# Fitting a nanobody to 4-carboxymuconolactone decarboxylase

The starting design was a nanobody with no well-defined position on its target, 4-carboxymuconolactone decarboxylase from Rhodobacterales. All structures and binding effects here were computed rather than measured, so they may be mistaken.

Target sequence: MSERMKQGMATRRRVLGNAHVDRAEAAKDGFDAPFQEMITEAAWGHVWSRGTITDRERSMLTIALLAGLGNDAELALHVRATANTGASREDVLEALMHVAIYAGVPRANHAIGIAKRTFEEMGAA

Starting nanobody: EVQLLESGGGLVQPGGSLRLSCAASGRPLSNYEVGWFRQAPGKGREFVATINWNGKNTYYGDSVKGRFTISRDNSKNTAYLQMNSLRAEDTAVYYCAAGGNLGYKYPNENLIHYWGQGTQVTVSS

Modelled complex:
Amino acid sequence: MSERMKQGMATRRRVLGNAHVDRAEAAKDGFDAPFQEMITEAAWGHVWSRGTITDRERSMLTIALLAGLGNDAELALHVRATANTGASREDVLEALMHVAIYAGVPRANHAIGIAKRTFEEMGAA
Amino acid sequence: EVQLLESGGGLVQPGGSLRLSCAASGRPLSNYEVGWFRQAPGKGREFVATINWNGKNTYYGDSVKGRFTISRDNSKNTAYLQMNSLRAEDTAVYYCAAGGNLGYKYPNENLIHYWGQGTQVTVSS
């Protein structure tokens, strides 16, 4: 396992949580393993492991991009990840207000709905 | 920004009770998870309790579990720490804290966004 891959997996677990990563690793098989390894090195090892900005700031950027692109499942995942990255509900709201301006109000309103449901699920656990 | 102001500290006899308040100003506390920490003279800061944004999840340090209750009233922009059965070892400056990752086990102080100034609690005969 490369040093980048080891760093990427550690960062992935820090950001998404061990329970989530354990489920994802258990679901991985020969079909998607090369893709999952590439993403672990690229997203987590090369980008998220950079110390230039905080995990909190990276969460806000990621949430805004996913919301703007309409990636509902990944948006919910990264709203849950704020429990590990330290982004607040206010930080998430600020990111989604940016989405309203630059990607459109209907897209942002939809994303706000997902964030609200996700926060309620986190509070119920 | 959020400004946190603690109140309700003072001198109390062993076995007594106090209720600490943490009043927030600037922006809604309901977008933050709230914690209480304490620091006795010459000691490090100790985790006391956390409560998530909607009040449904609480977590307590072992030394206070069963005696202290954290709560919040988002309509008043205020969080509380009810301290019962106080002991001499509870003597400390108590700090209110707000962040995005306080309502879960093993809160990470590095993810706290705002700290209050502290209120003195003294438990003495």

Residues are numbered sequentially along each chain, with no antibody numbering scheme. Each design was built on the best one so far, called the reference, and compared with it. Substitutions were always in the nanobody, whose three binding loops are CDR1, CDR2 and CDR3.

## Positions in CDR2 and CDR3

The first design carried N57E in CDR2, and the modelled interaction got weaker. The substitution replaced a neutral amide with a longer, negatively charged side chain. Neither version settled into a reliable pose, so no contacts could explain the difference. The starting design remained the reference.

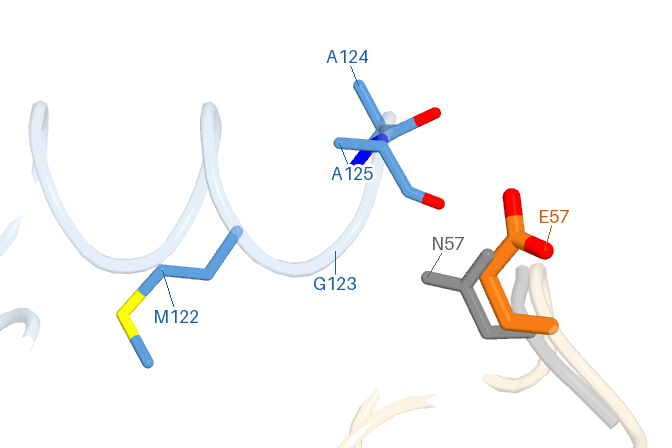
N57E near target residues M122, G123, A124 and A125, with the old side chain in gray, the new one in orange and the target's residues in blue. Each close-up shows one of several predicted models, with close polar atoms joined by dashes; the text follows the consensus of the predictions, so the two can differ.

Pairing N57Q with L111Y in CDR3 was predicted to stabilize the complex greatly. The nanobody now had a defined pose. Its Q57 hydrogen-bonded to the backbone of target M122 and A124 and rested against G123, near the end of the target chain. Its Y111 hydrogen-bonded to the backbone of target N84 and lay along N84, T85 and G86, where a helix gives way to a loop.

Exposed backbone suits neutral hydrogen-bonding groups such as glutamine's amide and tyrosine's hydroxyl, which may explain the gain. The credit could not be divided between the two substitutions, and both passed into the new reference.

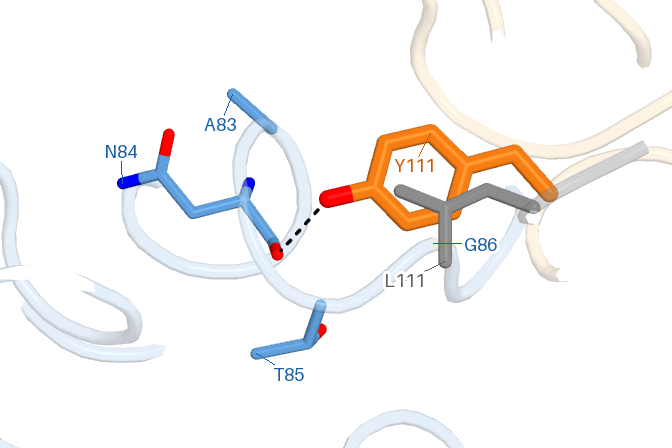
L111Y beside target residues A83, N84, T85 and G86.

With N52W in CDR2 and Y104N in CDR3, the modelled interaction became much weaker. N52 had only grazed target G123, whereas the tryptophan pressed against M122 and G123. Its neighbors paid a price: the nanobody's W53 traded contact with target E120 for G123, and Q57 lost both its bond to M122 and its packing on G123. Position 104 had no lasting contact in either form. The large ring may have crowded CDR2, although Y104N could also have contributed. Neither was kept.

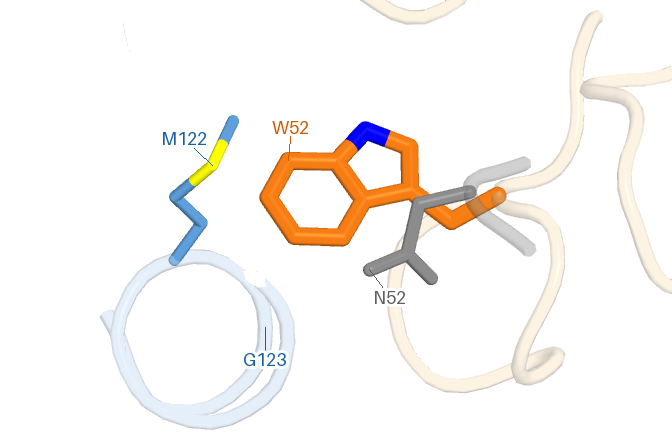
N52W beside target residues M122 and G123.

Two CDR3 substitutions, G99R and N101D, were together predicted to destabilize the complex severely. In the reference, G99 had brushed target S88 and N101 had leaned on target A83. The variant had no dependable pose. Added bulk and two new charges may have been too much for this stretch of the loop, but their effects were not separable here, and the pair was dropped.

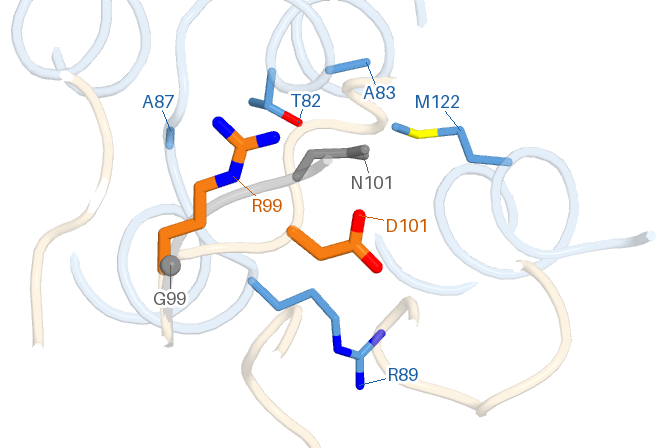
N101D and G99R laid onto the reference pose, with target residues T82, A83, A87, R89 and M122.

Y104K on its own made the modelled interaction stronger. Neither tyrosine nor lysine kept a steady contact with the target, so the local contacts did not explain the result. The gains appeared elsewhere: the nanobody's R27 in CDR1 formed a salt bridge with target E94, and its N52 hydrogen-bonded to the backbone of target G123. The lysine may have acted indirectly, through loop shape or overall charge. This design became the reference.

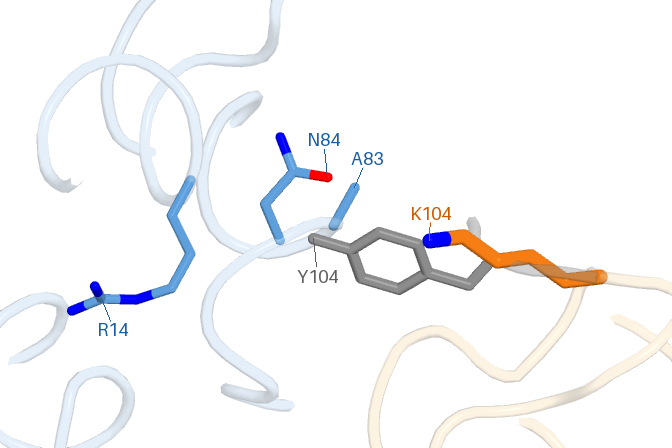
Y104K with target residues R14, A83 and N84.

When G99R was tested alone, the modelled interaction weakened sharply. The glycine's light touch on target S88 gave way to a complex with no reliable pose, showing that arginine could do this without N101D. Glycine takes up minimal room and allows backbone angles that other residues resist, and either property could have mattered. G99 stayed.

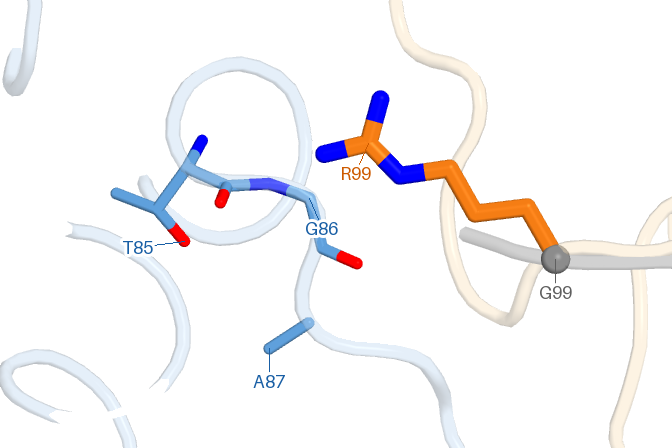
G99R laid onto the reference pose, with target residues T85, G86 and A87.

## Around the target's 82–91 segment and chain end

In CDR1, N31Q was predicted to destabilize the complex. N31 had packed against target R89 and E90, hydrogen-bonded to both, and made a backbone-to-backbone bond with R89. Glutamine retained the bonds to R89 and the packing on E90, but lost the bond to E90 and the packing on R89. The nanobody's Y32 picked up a bond to E90, evidently without making up the difference. The shorter amide seemed better sized to engage both target residues, and it was retained.

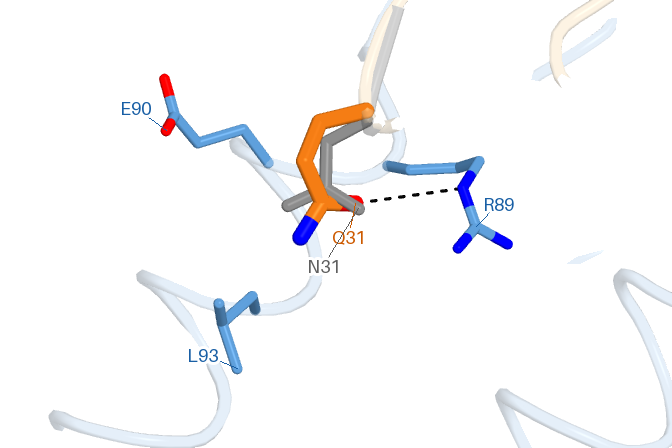
N31Q beside target residues R89, E90 and L93.

The next design combined G99N with Y111L, a return to the original leucine, and its modelled interaction was far weaker. N99 found no steady partner where glycine had skimmed target S88. L111 touched only target G86, giving up tyrosine's bond to the N84 backbone and its packing on N84 and T85.

Further away, the nanobody lost the R27 salt bridge to target E94, the N31 bond to E90 and the N101 bond to the A83 backbone, while Y32 gained a bond to E90. Either substitution could have unsettled the fit, and both were discarded.

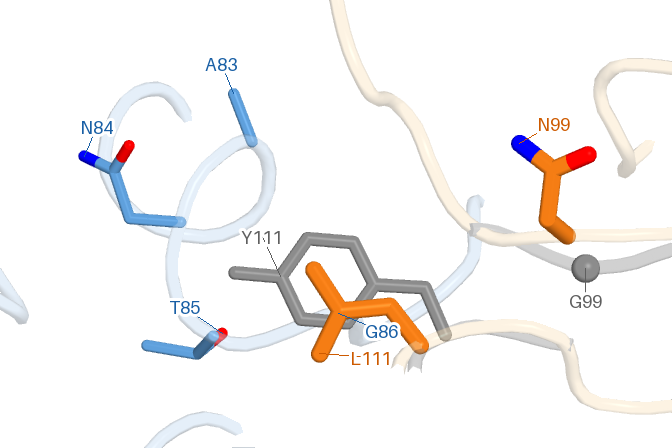
Y111L and G99N with target residues A83, N84, T85 and G86.

Back in CDR2, N52T was predicted to destabilize the complex strongly. Threonine lost asparagine's bond to the target G123 backbone and made no lasting contact of its own. The nanobody's Q57 also let go of M122, G123 and A124. Since Q57 had suffered in the design containing N52W too, asparagine probably had the reach and shape to hold this loop against the end of the target chain. The reference kept N52.

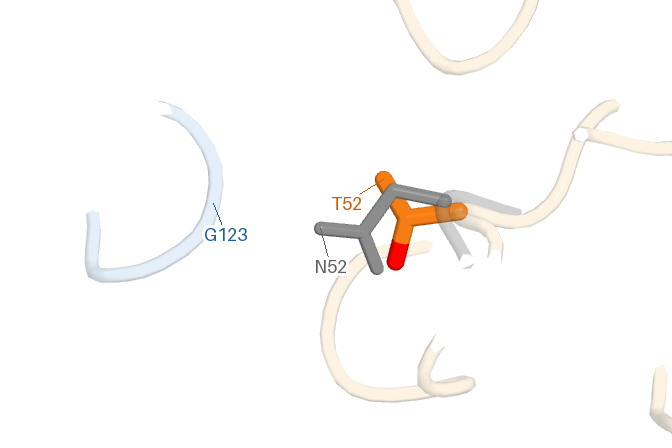
N52T near target residue G123.

Trimming a CDR3 side chain with H113A left the modelled interaction much weaker. The histidine had hydrogen-bonded to target R56 and the G86 backbone while packing against R56 and S88. With alanine, the nanobody no longer had a well-defined pose. Histidine's ring can both donate and accept hydrogen bonds, so it probably served as an anchor spanning a target helix and loop, a job beyond a methyl group. H113 was preserved.

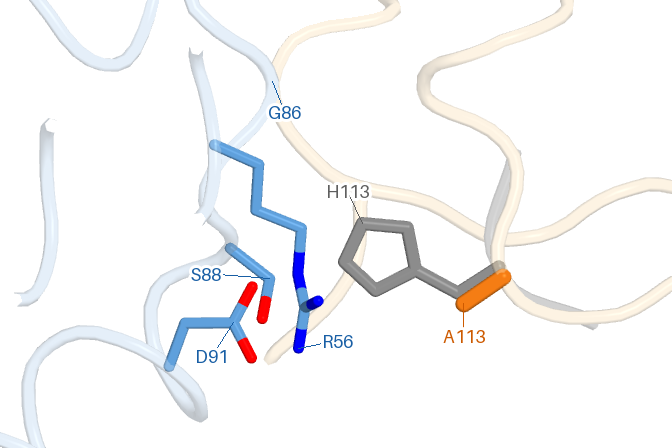
H113A with target residues R56, G86, S88 and D91.

Y111I was predicted to destabilize the complex. Like leucine, isoleucine reached only target G86, with no hydroxyl for the N84 backbone and no broad ring to cover N84 and T85. The same three bonds from the nanobody's R27, N31 and N101 disappeared. New ones formed from Y32 to target E90 and from N101 to target T82 and the A87 backbone, but apparently did not compensate. This single substitution supported a role for the tyrosine itself, which remained in place.

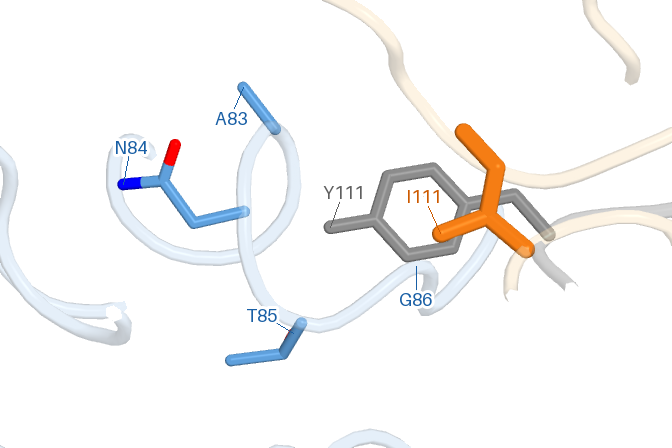
Y111I beside target residues A83, N84, T85 and G86.

For W53M in CDR2, the modelled interaction was far weaker. Tryptophan had rested on target R89, F119 and E120, linking two helices, while the methionine variant had no reliable pose. Methionine is also hydrophobic, so the site probably needed more than a greasy side chain. A wide, rigid ring can meet phenylalanine and the carbon stems of arginine and glutamate at once. The reference was unchanged.

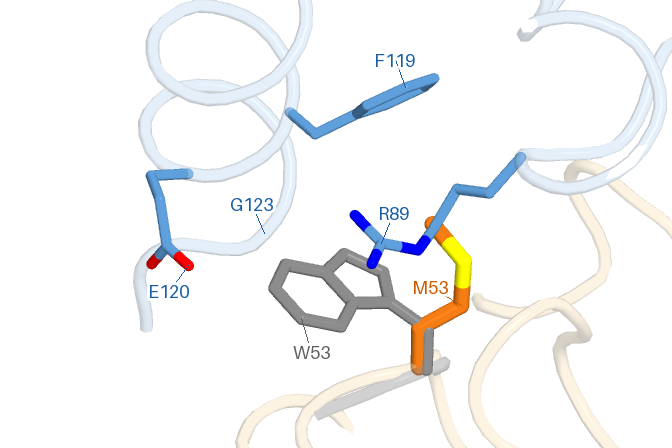
W53M laid onto the reference pose, with target residues R89, F119, E120 and G123.

L102G in CDR3 was predicted to stabilize the complex. Leucine had made no steady contact, and glycine only just reached target A83. The larger change was next door, where the nanobody's N101 left A83, packed against and hydrogen-bonded to target T82, and formed a backbone-to-backbone bond with A87. Y111 lost its packing on target T85.

Glycine may have let the loop settle more comfortably. Similar N101 bonds had appeared with Y111I, however, so they were no guarantee of improvement by themselves. L102G was carried into the new reference.

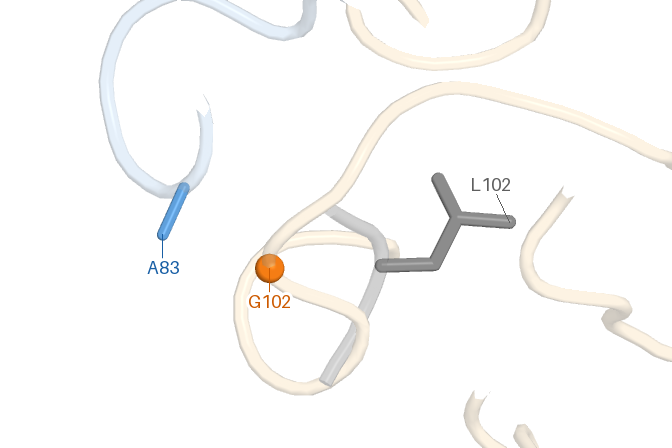
L102G near target residue A83, with the previous nanobody laid onto the new pose.

Two positions earlier, G100L weakened the modelled interaction drastically. G100 had lain lightly against target G86, A87 and S88, and with leucine there the pose became uncertain. The two loops probably passed too close to admit a branched side chain, so the glycine stayed.

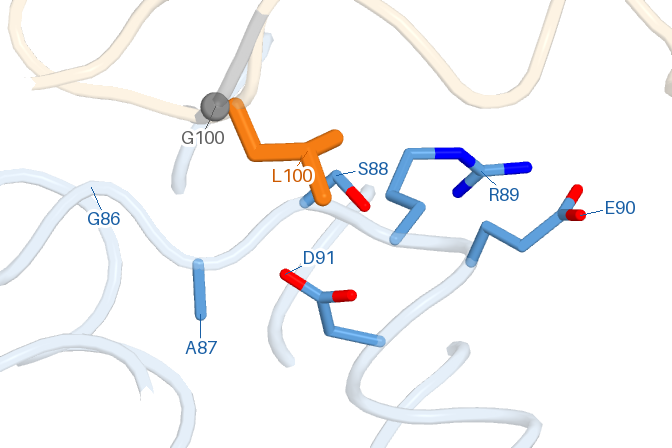
G100L laid onto the reference pose, with target residues G86, A87, S88, R89, E90 and D91.

Together, N31D and H113A were predicted to destabilize the complex heavily. N31 had engaged target R89 and E90, and H113 had held target R56, G86 and S88, but the variant had no dependable pose. Aspartate might be repelled by E90. Still, H113A alone had already been enough to lose the pose, so the effect of N31D remained unknown. Neither was adopted.

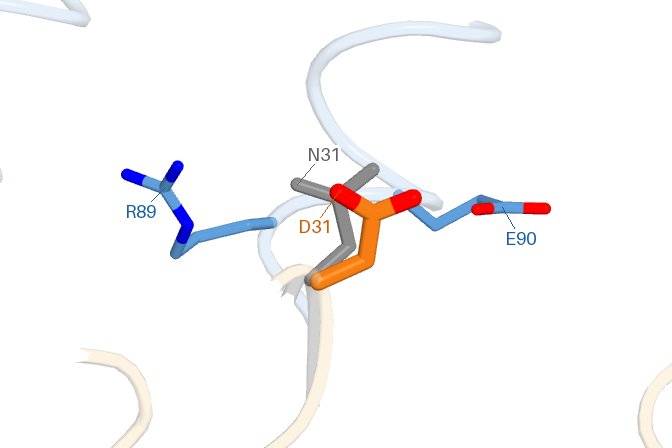
N31D laid onto the reference pose, with target residues R89 and E90.

## The whole interface

The best design overall carried N57Q, L102G, Y104K and L111Y. Its modelled interaction was far stronger than that of the starting nanobody, and its interface was predicted with confidence.

Final nanobody: EVQLLESGGGLVQPGGSLRLSCAASGRPLSNYEVGWFRQAPGKGREFVATINWNGKQTYYGDSVKGRFTISRDNSKNTAYLQMNSLRAEDTAVYYCAAGGNGGKKYPNENYIHYWGQGTQVTVSS

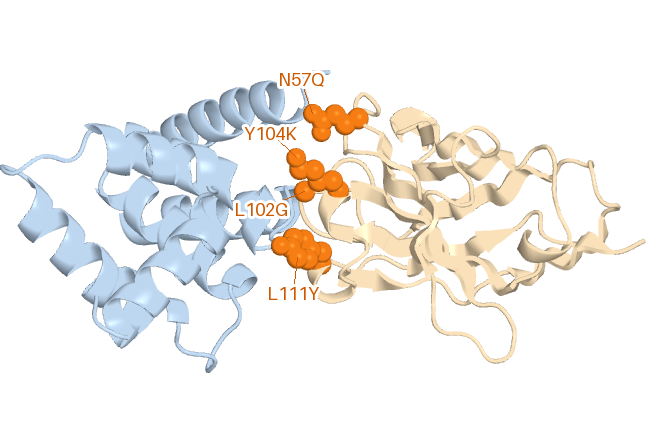
The final complex, with the target in pale blue, the nanobody in pale orange and the side chains that differ from the start as orange spheres.

The predictions favored a binder that held two neighboring patches. At the target's chain end, they favored neutral amides able to bond to the backbone of residues 122 to 124, supplied by the nanobody's N52, N54 and Q57. Beside these, a large aromatic at binder position 53 covered target R89, F119 and E120.

Along the target's 82–91 segment, the preferred binder offered a short amide at 31 for R89 and E90, a tyrosine at 111 for N84 and G86, and a histidine at 113 for R56, G86 and S88. In the final model, its N101 also bonded to target T82 and A87, and its R27 formed a salt bridge with E90. Glycine was favored at binder positions 99, 100 and 102, and lysine over tyrosine at 104, probably for indirect reasons.

The predictions argued against adding bulk at binder positions 99 and 100, changing the amides at 31 and 52, introducing glutamate at 57, or swapping the rings at 53, 111 and 113 for non-aromatic side chains.